# Side-chain replacements in a nanobody against a Shewanella DUF4377 protein

The surface covered by the starting nanobody was made largely of target strands, with adjoining loops and a little helix, and it mixed aliphatic and aromatic side chains with polar and acidic ones. It belonged to a DUF4377 domain-containing protein from Shewanella. All structures and binding effects here were inferred by computation, not observed in experiments.

Target sequence: MRLTLFSILAMFILFGCNSDSAEVDDCPIVTEPVIISAVTVKFHDANSQPLNVCDGIVTISRDGYHEVFYGSSYSNCESMYSLSGGYDFTSHNVLVEKAGYEFQEFDNIVPVETKCGYETFELNVFLEEY

Starting nanobody: QVQLQESGGGLVQPGGSLRLSCAASGSISNIIHMGWYRQDPGKGRELVALIFSDGFLLYAGSVKGRFTISRDNAKNTVYLEMSSLKPEDTAVYYCNALKLTEDGRVQHFWGQGTQVTVSS

Modelled complex:
Amino acid sequence: MRLTLFSILAMFILFGCNSDSAEVDDCPIVTEPVIISAVTVKFHDANSQPLNVCDGIVTISRDGYHEVFYGSSYSNCESMYSLSGGYDFTSHNVLVEKAGYEFQEFDNIVPVETKCGYETFELNVFLEEY
Amino acid sequence: QVQLQESGGGLVQPGGSLRLSCAASGSISNIIHMGWYRQDPGKGRELVALIFSDGFLLYAGSVKGRFTISRDNAKNTVYLEMSSLKPEDTAVYYCNALKLTEDGRVQHFWGQGTQVTVSS
């Protein structure tokens, strides 16, 4: 059975947001704004073993715009295996660089839109040594 | 289109020094980083050093402490000061620029390469 807050607020809901029987909203309640990155890049070697981000660099781009995220900006980068960035939930191109590895580029990285908002796109990269 | 012109390579004895230069010309707007890669015969191009437009520097572990990358923005030129050179530094050194192109991609541009040989 659906939990209908609408029955407790029947008069309020009937005039505010009622358009018939309302369905239960299973979206999490957000009490404070949360900054959500558009893309998270998870670093792996060719054997699917995690790589730390210390010398990792992620560049995201689209028409007329780019952002660069440096693993070295984090003091705990040796225990980090992902870099996140981007505030624009549109299509991105992603370039991944790390010293000792060939760079990789990915097109059309688009965060997933759900009924509860956008979700970060998780991009798993598998880097090849020189 | 970015055009890159390297200079400064040559033959040097172990422990010696060289300075490489790379001048960028053409369509040089929206360059994200410039720097140097190197290549041994039969291998891919290995990153040596990058300098980003915001001044961030990245070095390969094998050259850290011996090589220094710098930039002269007025001349659109990057430099690689190489010191304490070792035989394993022998390679063709390529200047590289990473640029945001009009289709929203980033693209690498390359010079023709300059030979560095470290030999007694």

Residues were numbered sequentially along each chain, without an antibody numbering scheme. Each step altered the template, meaning the leading binder at that point, and was compared with it.

## Step 1: G to Q at position 104

Binder G104, in CDR3, hydrogen-bonded through its backbone to target S61 and N93 and was replaced with Q. Summary for this replacement: a large predicted setback, so the template stayed. The variant could not be placed reliably on the target. Glycine probably allowed a close approach or backbone shape that glutamine hindered.

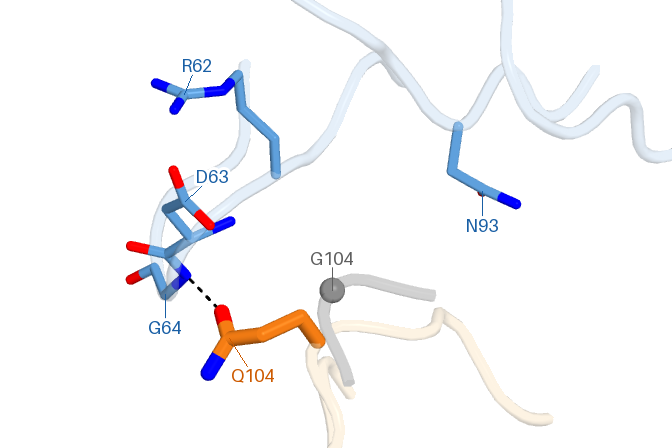
G to Q at position 104 near target R62, D63, G64 and N93, with the old residue gray, the new one orange and the target blue. Throughout, dashed lines are the polar contacts of just the one model drawn; only those that persist from model to model count as bonds in the text.

## Step 2: I to M at position 32, G to Y at position 104

Binder I32, in CDR1, rested against target H66 and became M, while the backbone-bonded G104 became Y. The double change seemed to hurt predicted binding badly and was dropped. No dependable binding mode emerged. A bulky ring at 104 was a plausible cause, although methionine's share could not be separated.

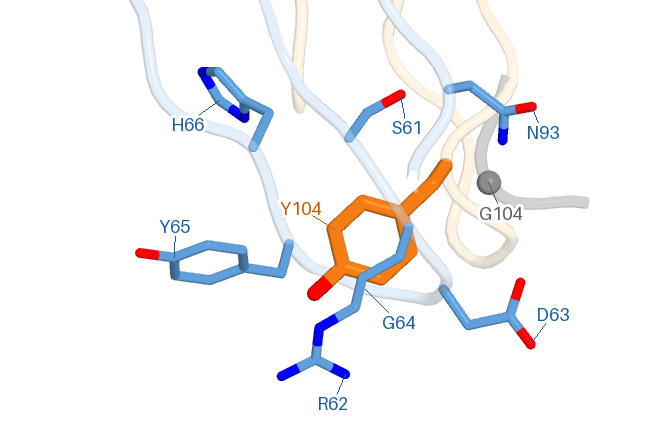
G to Y at position 104, overlaid on the template's pose, with target S61 through H66 and N93.

## Step 3: H to F at position 108

Binder H108, in CDR3, lay against target F103 and was changed to F. With phenylalanine in place, the binder was predicted to bind more tightly, and it became the template. The new ring kept that contact and also reached target L95. A nonpolar ring likely suited these two hydrophobic neighbours better than histidine did.

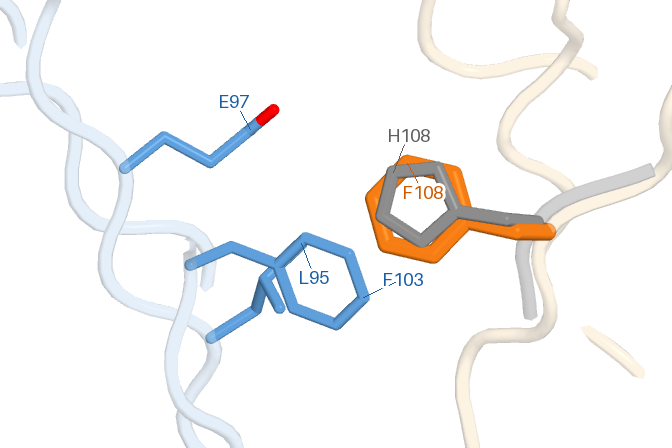
H to F at position 108, with target L95, E97 and F103.

## Step 4: H to P at position 33, F to L at position 56

Binder H33, in CDR1, touched and hydrogen-bonded to target E97, and binder F56, in CDR2, leaned on target Y70. They became P and L, respectively. Due to this pair, the modelled interaction was severely undermined, and the template stood. The complex had no trustworthy arrangement. Proline cannot donate histidine's hydrogen bond and may have distorted the loop, but neither replacement was tested alone.

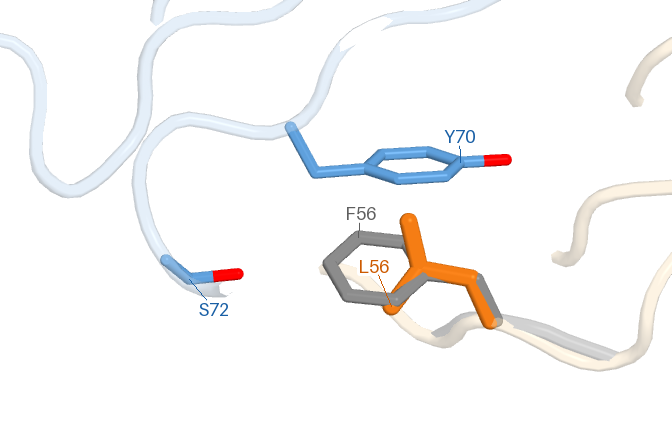
F to L at position 56, overlaid on the template's pose, with target Y70 and S72.

## Step 5: L to W at position 98

Binder L98, in CDR3, met target L95 and was replaced with W. Predicted binding after this replacement deteriorated sharply, so leucine stayed. The variant found no convincing position on the target. Tryptophan was probably too large for a site where two leucines had fitted together.

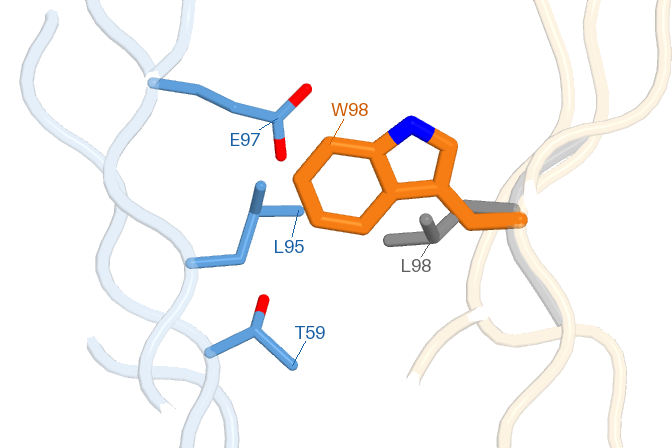
L to W at position 98, overlaid on the template's pose, with target T59, L95 and E97.

## Step 6: F to L at position 52

Binder F52, in CDR2, spanned target I57, V68 and Y70 and was changed to L. Summary for this replacement: a neutral change in the prediction, not carried forward.

Of those partners, leucine retained only Y70. Binder Y37 gained contact with target F103, and binder D40 took over from L47 in bonding to target Y130, while binder L100 and G104 lost their links to target Y65 and S61. The gains may have offset the losses.

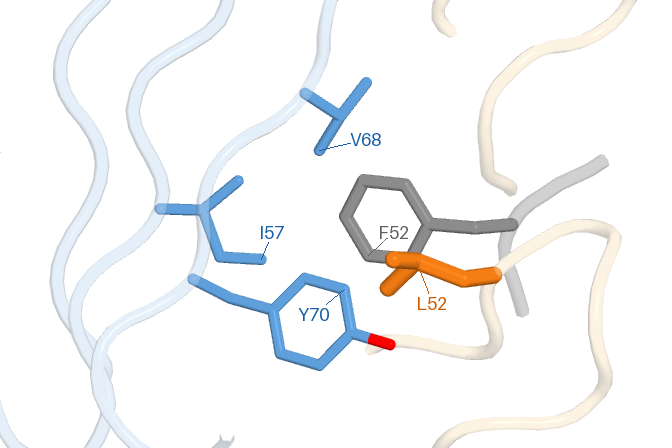
F to L at position 52, with target I57, V68 and Y70.

## Step 7: D to F at position 54, L to G at position 58

Binder D54, in CDR2, hydrogen-bonded to target Y70 and became F. Binder L58, which covered target D55 and I57, became G. The change seemed to do little to predicted binding, and the template was kept.

F54 settled against target V68 and Y70, whereas G58 made no lasting contact. Among other shifts, binder F52 lost target Y70, and binder D40 and K43 engaged target Y130. New hydrophobic contact perhaps compensated for the missing hydrogen bond and leucine.

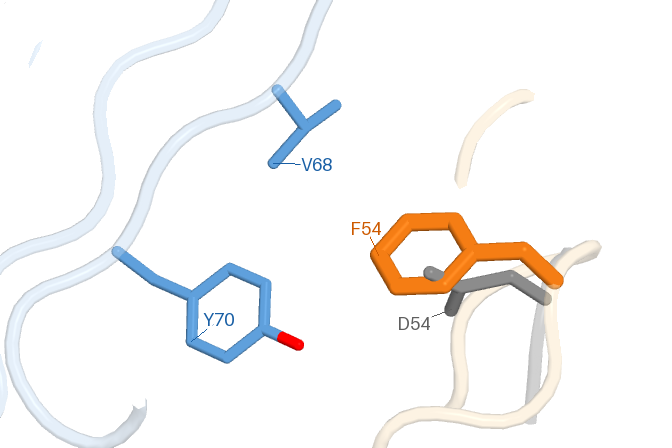
D to F at position 54, with target V68 and Y70.

## Step 8: F to W at position 52

Binder F52, seated on target I57, V68 and Y70, was replaced with W. Carrying tryptophan, the binder was expected to bind far more loosely and was set aside. Its placement on the target was uncertain. Since leucine had been tolerated, this site appeared to accept a smaller side chain more readily than a larger one.

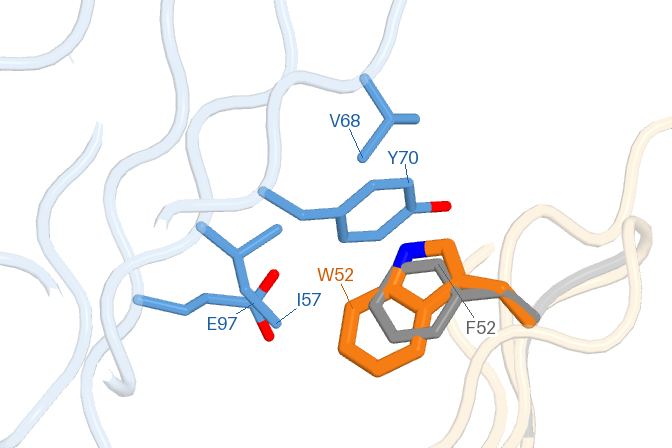
F to W at position 52, with target I57, V68, Y70 and E97.

## Step 9: F to I at position 56

Binder F56, lying against target Y70, was changed to I. The modelled interaction was essentially undisturbed, and the template remained. Isoleucine still touched Y70, although binder D54 lost its hydrogen bond to that residue. Nonpolar contact apparently sufficed here without an aromatic ring.

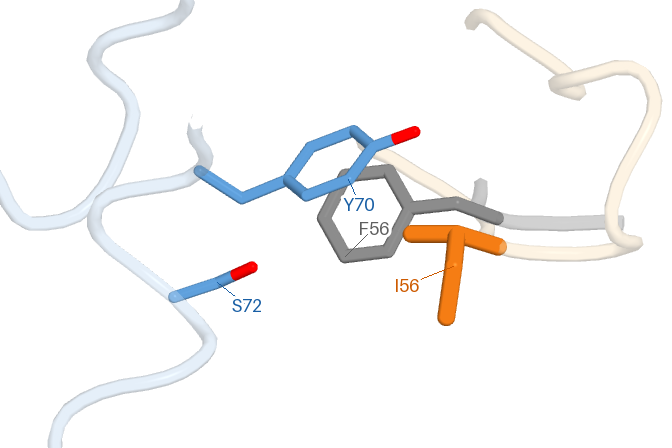
F to I at position 56, with target Y70 and S72.

## Step 10: I to G at position 32, F to G at position 108

Binder I32 touched target H66, and binder F108 bridged target L95 and F103. Both became G. Computed binding after these replacements deteriorated greatly, and neither was kept. No credible complex was obtained. Removing both side chains probably cost hydrophobic contact and loosened the loops, in unknown proportions.

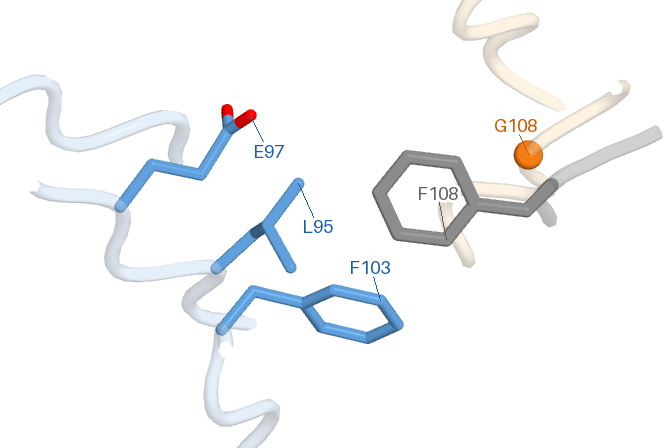
F to G at position 108, with target L95, E97 and F103.

## Step 11: G to S at position 104, R to S at position 105

In the template, binder G104 made backbone hydrogen bonds to target S61 and R62, and binder R105 formed a salt bridge with target D107. Both became S. Summary for the pair: a predicted setback, leaving the template unchanged.

S104 kept the bond to target S61, lay against R62 instead of bonding to it, and hydrogen-bonded to the D63 backbone. S105 touched target N93 but had no charge to pair with D107. Either the altered backbone bonding or the lost salt bridge could have been responsible.

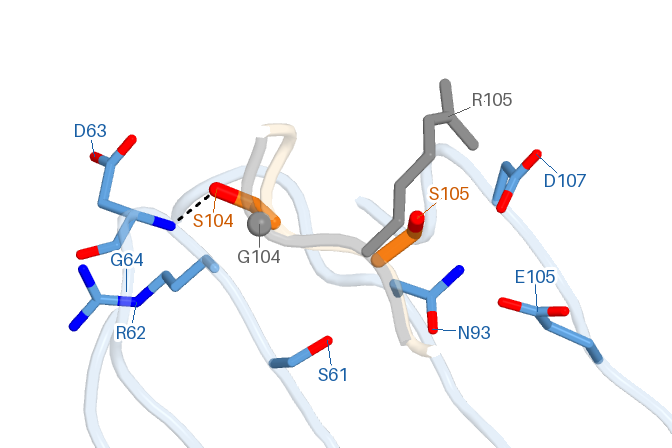
Serine replacements at positions 104 and 105, with target S61 through G64, N93, E105 and D107.

## Step 12: F to Y at position 108

Binder F108, in contact with target L95 and F103, was replaced with Y. The change seemed to hurt predicted binding, so phenylalanine stayed. Tyrosine kept target F103 and hydrogen-bonded to E97 but lost L95, while binder L47 picked up target A99. Like the original histidine, this more polar ring missed L95, suggesting that the hydrophobic contact was worth more than the added bond.

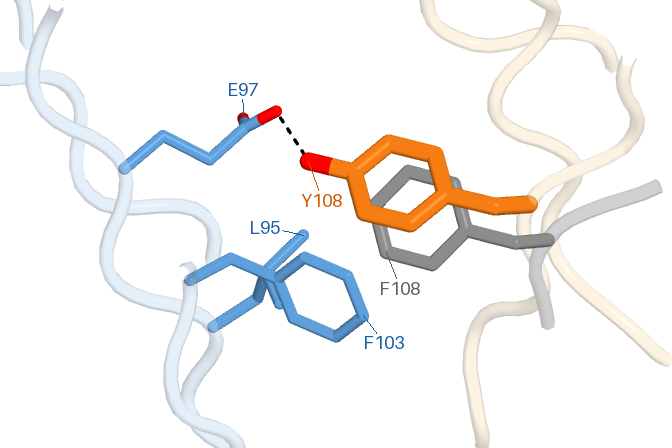
F to Y at position 108, with target L95, E97 and F103.

## Step 13: E to P at position 102

Binder E102, in CDR3, only grazed target D63 and was changed to P. With proline there, the binder was predicted to bind much as before, and the template was retained. Proline was equally marginal against D63, so this position probably contributed little directly.

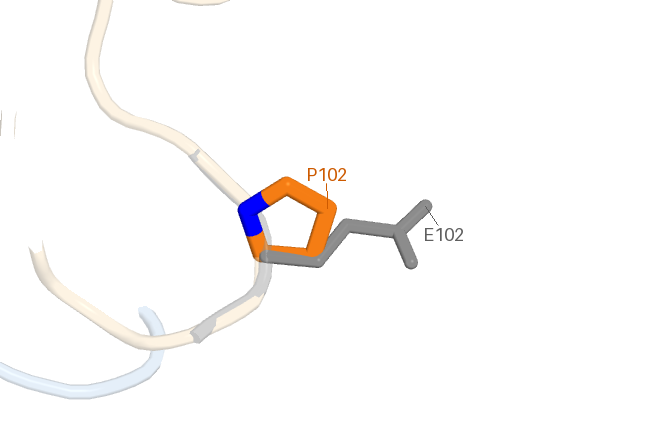
E to P at position 102, with no target residue near enough to draw.

## Step 14: L to F at position 100, R to K at position 105

Binder L100, in CDR3, lay on target G64 and Y65 and became F. Binder R105, salt-bridged to target D107, became K. Due to these replacements, the computed interaction was reinforced, and this variant became the template.

F100 kept both partners and added target S61 and H66, while K105 only brushed target S61, N93 and D107. The broader reach of the ring was a plausible explanation, but the two effects were never isolated.

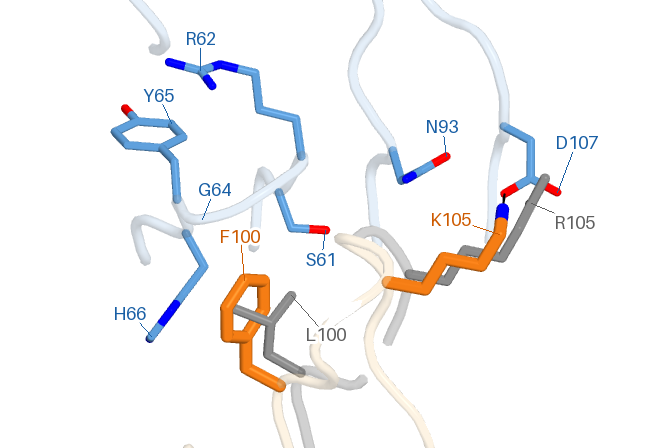
L to F at position 100 and R to K at position 105, with target S61, R62, G64, Y65, H66, N93 and D107.

## Step 15: V to I at position 106

Binder V106, in CDR3, sat against target L95 and was replaced with I. Predicted binding after this replacement deteriorated, so valine stayed. Isoleucine reached target T59 and S61 as well as L95, and binder Y37 gained a hydrogen bond to target E97 and contact with F103. These additions did not explain the decline, though crowding was possible.

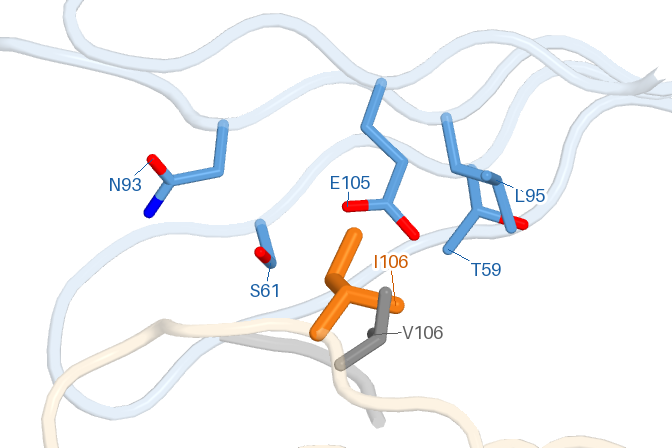
V to I at position 106, with target T59, S61, N93, L95 and E105.

## Step 16: F to L at position 56, F to I at position 108

Binder F56 touched target Y70 and S72, and binder F108 touched target L95 and F103. They became L and I, respectively. Summary for the pair: a large predicted setback, and it was discarded.

The binder sat differently, with L56 on target V68 and I108 on F103 alone. Earlier tolerance of isoleucine at 56 hinted that the ring at 108 mattered more, but leucine at 56 was never tried alone.

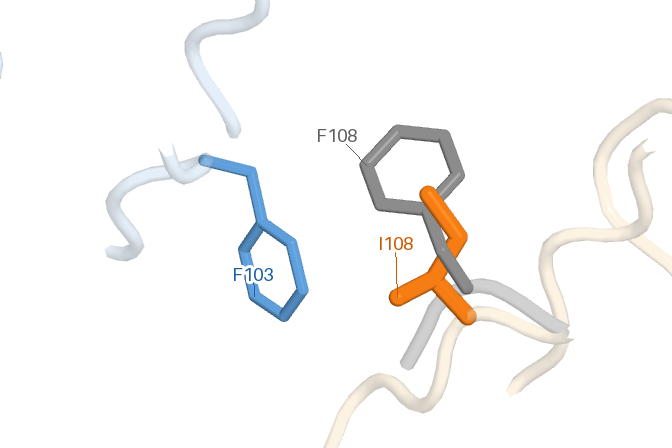
F to I at position 108 near target F103, with the template binder overlaid on the new pose.

## Step 17: T to M at position 101

Binder T101, in CDR3, had no persistent contact with the target and was changed to M. The change seemed to help predicted binding and was carried forward. Methionine made no persistent contact either, so the contacts left the gain unexplained.

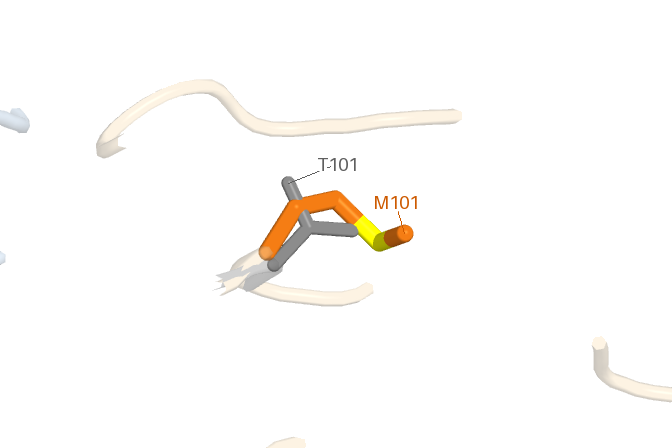
T to M at position 101, with no target residue near enough to draw.

## The final design

The best design overall carried L to F at position 100, T to M at position 101, R to K at position 105 and H to F at position 108. It was predicted to bind far better than the starting nanobody. In its confidently modelled interface, binder K105 did form a salt bridge with target D107.

Final nanobody: QVQLQESGGGLVQPGGSLRLSCAASGSISNIIHMGWYRQDPGKGRELVALIFSDGFLLYAGSVKGRFTISRDNAKNTVYLEMSSLKPEDTAVYYCNALKFMEDGKVQFFWGQGTQVTVSS

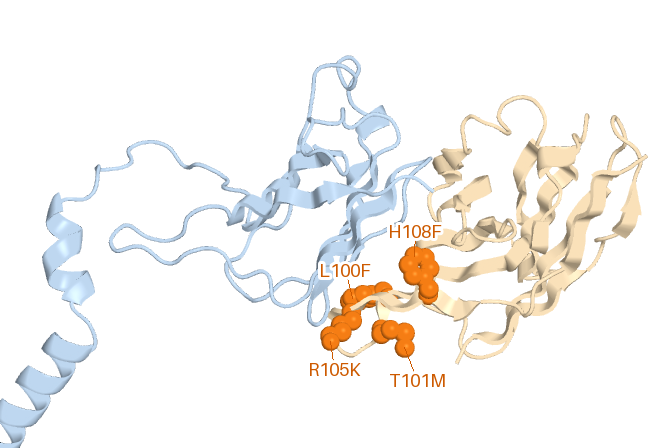
The final complex, with the target pale blue, the binder pale orange and side chains differing from the start as orange spheres.

## What the target wanted from a binder

The predictions favored closely fitted hydrophobic side chains in CDR3. Phenylalanine at binder position 108 spanned target L95 and F103, with binder L98 and V106 also resting on L95. Phenylalanine at 100 covered target S61 and G64 through H66, and was favored together with lysine at 105. The best design also kept polar links from binder G104 to target S61, R62 and N93, and from binder H33 to target E97, with binder I32 against target H66.

CDR2 covered the patch around target I57, V68 and Y70 and allowed some latitude, accepting leucine at 52 or isoleucine at 56 without predicted gain. Framework residues E46 and L47 of the binder met target Y130.

The predictions argued against tryptophan at binder positions 52 or 98, isoleucine at 106 and a more polar ring at 108. Every variant that gave up G104 or F108 also fared worse, although several carried a second replacement. Extra contacts alone did not guarantee better predicted binding.